# Shaping a minibinder against a MarR family regulator

The target, a MarR family winged helix-turn-helix transcriptional regulator: MTSDETRWLSESEQDLWRTIREFLWLFPSAMDRQLMRDSQMQSGEYSVLAVLSEAAEPSLRPADVAEALRWDRSRLSHLLRRMEAKGLISRCSDETDRRGHQIALTEQGQATIENAAPSHVTFVRETLFDSLDAAERRALETALPKILESIEQQGLKDSSC

The starting design, a 94-residue minibinder: SSPLVEYLARRMAANPEVGGYSLLLMASDDPEKLREFVREALEKASEETREEMLAALDEMIAERKENKDDPKAVKRIQNKFIRALKRTLKELAQ

The predicted pose of the binder on its target:
Amino acid sequence: MTSDETRWLSESEQDLWRTIREFLWLFPSAMDRQLMRDSQMQSGEYSVLAVLSEAAEPSLRPADVAEALRWDRSRLSHLLRRMEAKGLISRCSDETDRRGHQIALTEQGQATIENAAPSHVTFVRETLFDSLDAAERRALETALPKILESIEQQGLKDSSC
Amino acid sequence: SSPLVEYLARRMAANPEVGGYSLLLMASDDPEKLREFVREALEKASEETREEMLAALDEMIAERKENKDDPKAVKRIQNKFIRALKRTLKELAQ
Repeated sequence: MTSDETRWLSESEQDLWRTIREFLWLFPSAMDRQLMRDSQMQSGEYSVLAVLSEAAEPSLRPADVAEALRWDRSRLSHLLRRMEAKGLISRCSDETDRRGHQIALTEQGQATIENAAPSHVTFVRETLFDSLDAAERRALETALPKILESIEQQGLKDSSC
Repeated sequence: SSPLVEYLARRMAANPEVGGYSLLLMASDDPEKLREFVREALEKASEETREEMLAALDEMIAERKENKDDPKAVKRIQNKFIRALKRTLKELAQ
């Protein structure tokens, strides 16, 4: 008889995993509700505006934005079209630029992220950080990057590149 | 260095457009946190490289203070430093 090779979770690990799943379900919804309530935008729009606002360069290729957000290109492409229609971003095209079209914040896009950021930062502070003590914050600083690295290693094994 | 610092430095080395927001927040909130991040992220760099980057950070902080009432100048000053840091981290990752 062969033994079962599955390394099942312990009871405490199962409880933690269920709690992690609830966080993954609840936090994105809470973030979307806060951004819609306070700023009339979706979290995806906020994320794109934030990446462009933070960039050291005045414009970015869509591929670089997608990589920064960890999104696939089709999800980003649909959102960018809506954001361009709203006047939040513009596409830059240079006949000599071999990198293809780039995207940049418009003045309206810059103002939009600047107006949205204070209430969003308050939301992040109140929902994630105010309930944690210093030891709990340090534990997350240690554990979460290890988990993110593990996720990335799984992606590298699945990718030809 | 801490797992958070290592993760952020590796992300910045792999994708130059990632991580700048976090560093700008640190610089705005507490410049000493950014100084500690730079020191830790460049732990394996030569002493010369580390000292040059810390000096560039000090220059950025001083120049930002002199231009505090001009948000576009502040952003330009910070982005210059961020680009230099990202370039150095990319070289260390090779």

The site on the target is mostly helical. It mixes acidic residues, including E54, E114, E141 and E152, with nonpolar ones, including I113, A117, P145 and L148.

All structures and binding outcomes here are computed, and none comes from an experiment. Each candidate makes one or two swaps in the incumbent, the best design so far, and is compared with it.

## Across the binder's helices and loop

Q: What comes of L to F at position 4, in helix 1, with E to S at position 17, in the following loop?

A: The candidate is predicted to bind worse. Neither it nor the start docks with confidence, so contacts cannot say why.

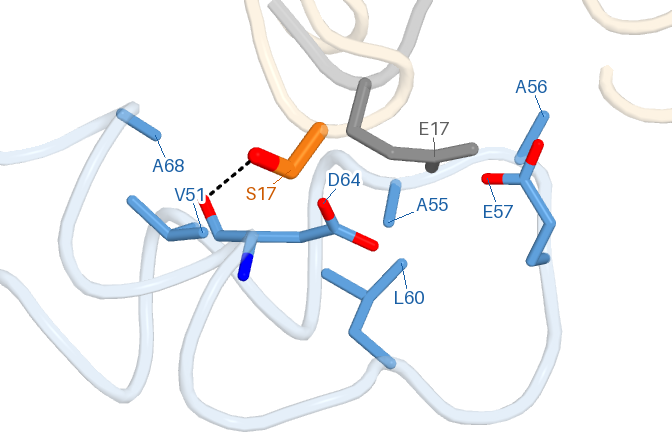
E to S at position 17 near target A55, A56 and L60, with the old side chain gray, the new one orange and target residues blue. Only one of the repeated predictions is pictured each time, with dashes for its possible hydrogen bonds; the discussion ignores those that don't recur across predictions.

Q: How does Y to N at position 7, in helix 1, fare?

A: It scores below the start. An aromatic ring becomes a small amide, but its placement is uncertain.

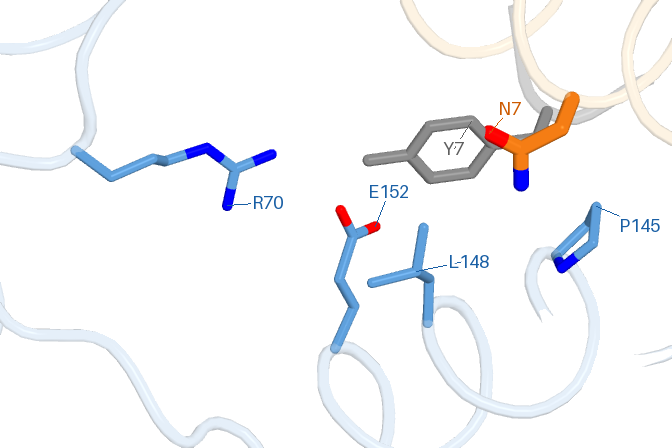
Y to N at position 7, with target P145, L148 and E152.

Q: What about L to K at position 4 with R to K at position 83, in helix 5?

A: The calculation disfavors the pair, again without a reliable structure to interpret.

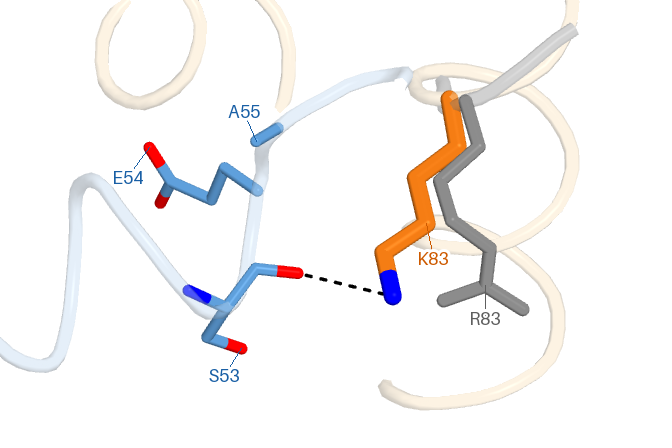
R to K at position 83 near target S53, E54 and A55, with the old binder laid onto the new pose.

Q: And Y to H at position 21, in helix 2, with R to M at position 83?

A: Predicted binding is essentially unchanged. Docking remains unresolved, and the start stays the incumbent.

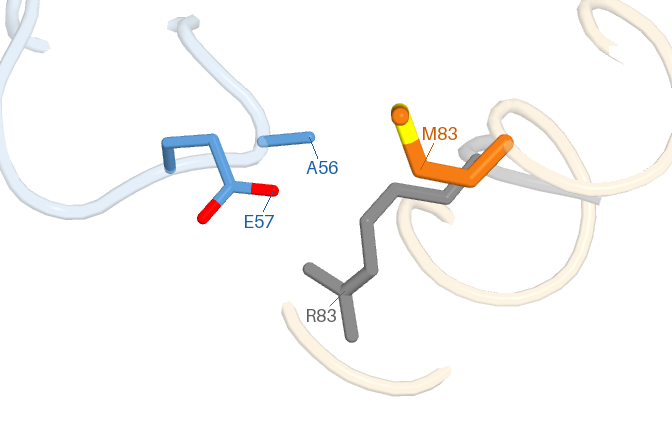
R to M at position 83, with target A56 and E57.

Q: What follows from E to W at position 17 with Y to D at position 21?

A: Predicted binding is reduced. The aromatic and acidic side chains effectively trade places, with no trustworthy contacts to explain the result.

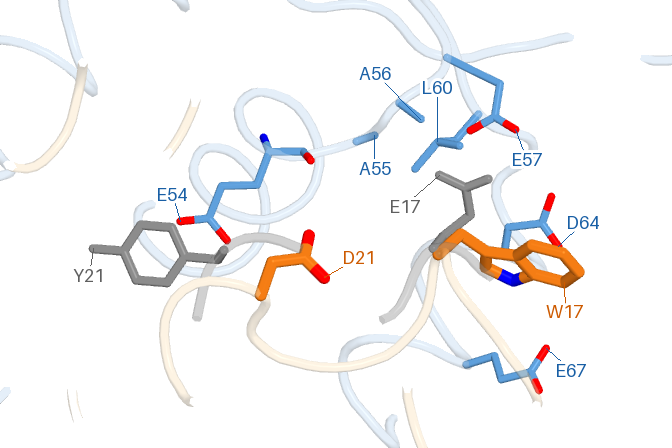
E to W at position 17 and Y to D at position 21, with target E54, L60 and E67.

Q: What does V to S at position 18, in the loop, do?

A: This candidate is predicted to bind far better and becomes the incumbent. The binder now docks with confidence, yet its S18 only grazes target A68. A small polar residue might suit the loop's shape or exposure, but that contact hardly explains the gain.

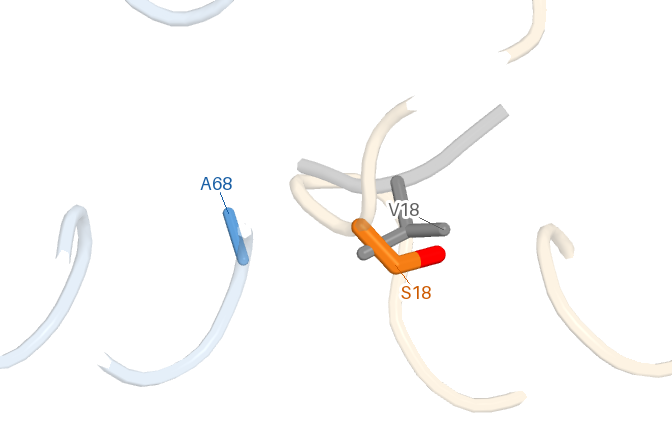
V to S at position 18, with target A68.

## Helix 1 and the patch around target P145

Q: How does Y to I at position 7 fare alongside G to F at position 19, in the loop?

A: It scores far below the incumbent. Binder Y7 rests against target P145, L148 and E152 and hydrogen-bonds to E152, whereas I7 meets P145 and E149 without that bond. Binder G19 only brushes target A68, while F19 presses against A50, V51 and L69. Other contacts shift too, including new salt bridges to target E152 and R125, and neither swap can be blamed alone.

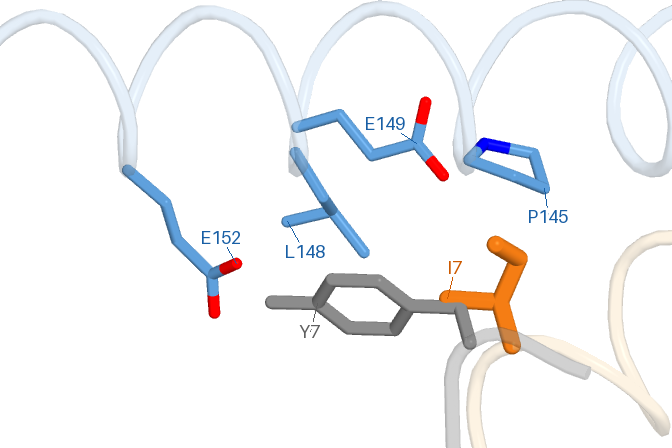
Y to I at position 7, with target P145, L148, E149 and E152.

Q: What about Y to N at position 7 with R to H at position 76, in helix 5?

A: Predicted binding is greatly reduced. The swaps remove the tyrosine ring and the arginine that forms a salt bridge with target E114, and the binder can no longer be placed reliably.

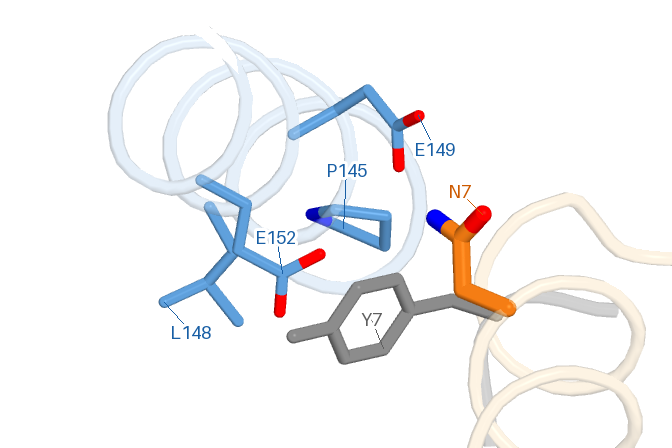
Y to N at position 7 near target P145, L148 and E152, with the candidate laid onto the earlier design's pose.

Q: What does Y to A at position 7 do alone?

A: It is predicted to be strongly deleterious. Alanine still touches target P145 but loses L148 and E152, and a new salt bridge from binder R11 to E152 does not compensate. This suggests that the position needs tyrosine's broad ring, its hydrogen-bonding tip, or both.

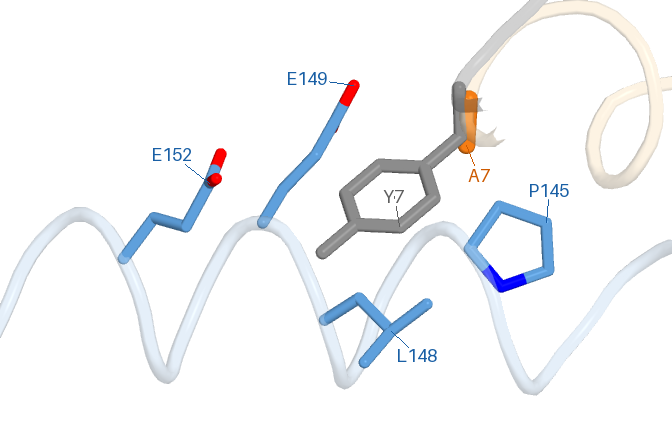
Y to A at position 7, with target P145, L148 and E152.

## Helix 5 and the surface around target E54 and E114

Q: What comes of R to N at position 10, in helix 1, with K to F at position 75, in helix 5?

A: Predicted binding is improved, and both swaps join S18 in the incumbent. N10 gives up the arginine's salt bridge to target E149 and has no stable partner. Where K75 lies against target A117 alone, F75 covers I113, E114 and A117, and binder E17 gains contact with target L60. Better nonpolar packing is a plausible cause, though the swaps are not tested separately.

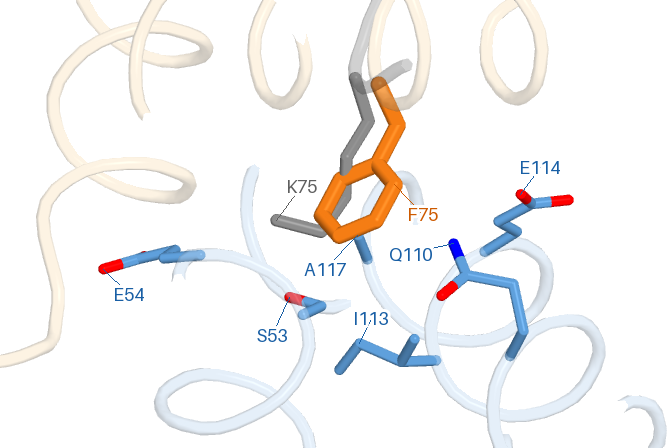
K to F at position 75, with target I113, E114 and A117.

Q: How does R to L at position 83 fare?

A: The candidate is predicted to bind worse. Leucine keeps the contacts with target E54 and A55 but cannot make arginine's hydrogen bond to the backbone of S53, which probably accounts for the drop.

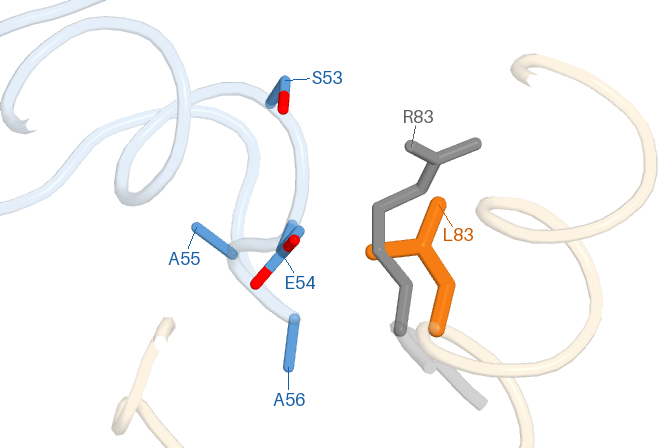
R to L at position 83, with target S53, E54 and A55.

Q: What does R to H at position 76 do alone?

A: It is predicted to be neutral, and the incumbent stays. The salt bridge to target E114 disappears, as does the hydrogen bond from binder N79 to the backbone of target S53. Both seem dispensable here, hinting that position 7 drives the loss when 7 and 76 change together.

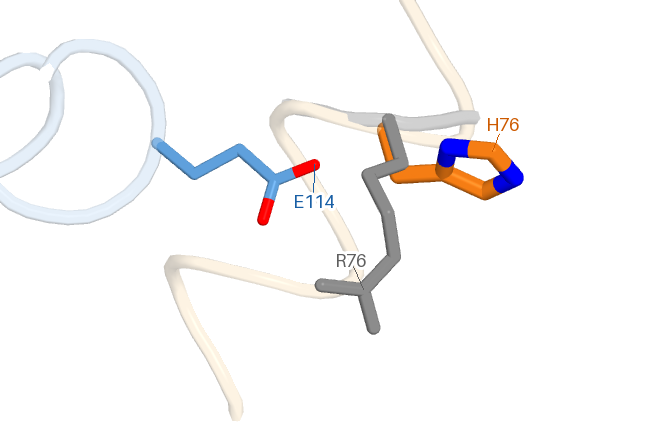
R to H at position 76, with target E114.

Q: And A to S at position 27, in helix 2, with K to E at position 72, in helix 5?

A: Predicted binding is about the same, so neither swap is kept. S27 loses alanine's faint contact with target V121 and R125, while binder L24 settles against V121. Like lysine, E72 touches target E114 and N115 and hydrogen-bonds to N115. These contacts may offset having two negative charges close together.

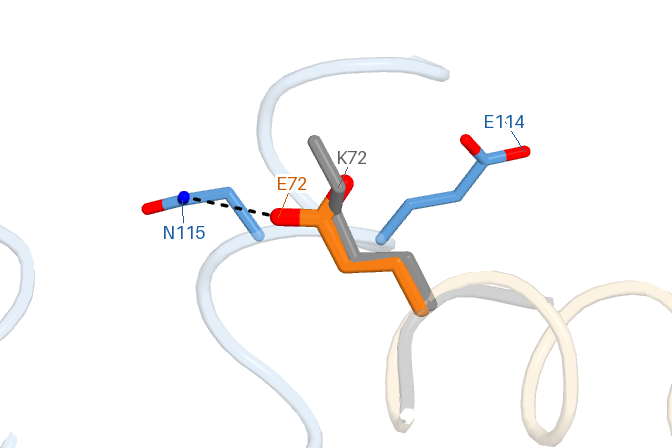
K to E at position 72, with target E114 and N115.

## The loop and the helical contacts

Q: What happens with S to V at position 18, which restores the starting residue?

A: It scores about level with the incumbent, which keeps S18. Either residue only skims target A68, though with valine, binder E17 and K86 lose contacts with target A56. Serine's earlier advantage apparently depends on the rest of the sequence.

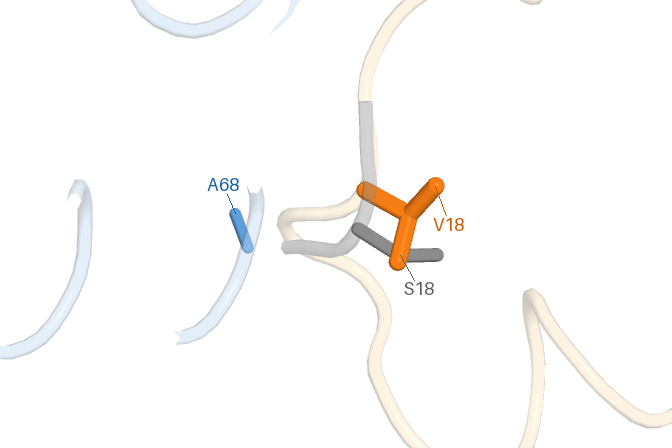
S to V at position 18, with target A68.

Q: What about A to Q at position 27 with F to R at position 75?

A: The pair is strongly disfavored by the calculation, and docking becomes uncertain. A charge may suit target I113 and A117 poorly, or glutamine may crowd target V121 and R125.

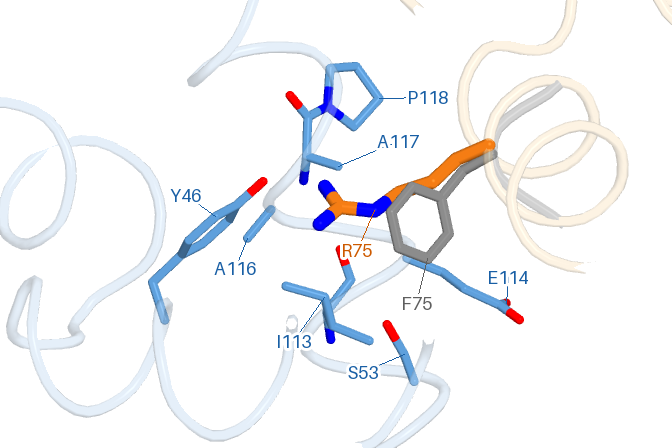
F to R at position 75 near target I113, E114 and A117, with the candidate laid onto the earlier design's pose.

Q: How does L to K at position 4 fare alone?

A: Predicted binding is reduced. Leucine lies against target E141 and P145, while lysine forms a salt bridge with E141 but leaves P145. Binder E17 and K86 also lose contacts with target A56. Nonpolar packing seems worth more here than an added charge pair.

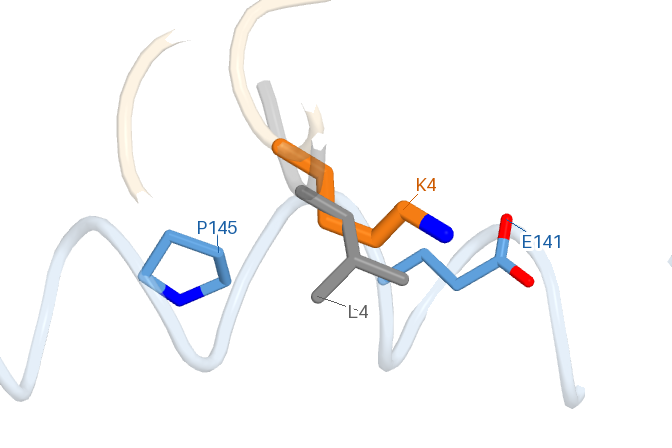
L to K at position 4, with target E141 and P145.

Q: What follows from E to Q at position 17 with F to R at position 75?

A: The candidate is predicted to bind far worse. Q17 keeps target L60 but loses A55 and the hydrogen bond to the backbone of A56. R75 trades the ring's packing for a hydrogen bond to target S53. Both candidates carrying R75 fall sharply, which implicates that swap without isolating it.

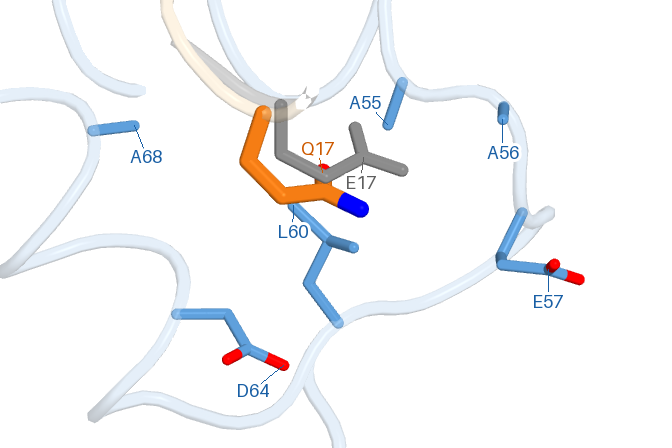
E to Q at position 17, with target A55, A56 and L60.

## The whole interface

The best design carries R to N at position 10, V to S at position 18 and K to F at position 75. It has a confidently modelled interface and is predicted to bind far better than the start.

Its sequence: SSPLVEYLANRMAANPESGGYSLLLMASDDPEKLREFVREALEKASEETREEMLAALDEMIAERKENKDDPKAVFRIQNKFIRALKRTLKELAQ

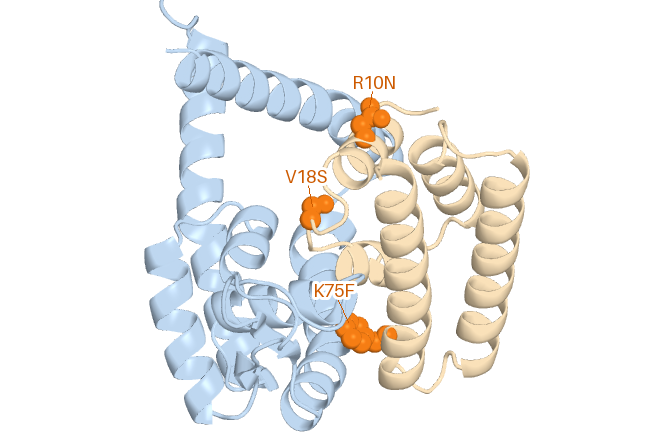
The final complex, with the target pale blue, the binder pale orange and side chains that differ from the start as orange spheres.

On binder helix 1, the predictions favor leucine at position 4 against target P145, and tyrosine at 7 to span P145 and L148 and hydrogen-bond to E152. On helix 5, they favor arginine at 83, reaching the backbone of target S53, and phenylalanine at 75 over I113 and A117, though the evidence for 75 comes from paired swaps. In the loop, serine at 18 is favored in the starting sequence but matters little later, and glutamate at 17 is a reasonable residue to keep. Positions 72 and 76 appear more tolerant.

The predictions argue against shrinking the side chain at 7, putting leucine at 83, or placing a positive charge at 4 or, probably, 75. Although the site is rich in acidic residues, the calculation tends to favor covering its nonpolar patches over adding salt bridges.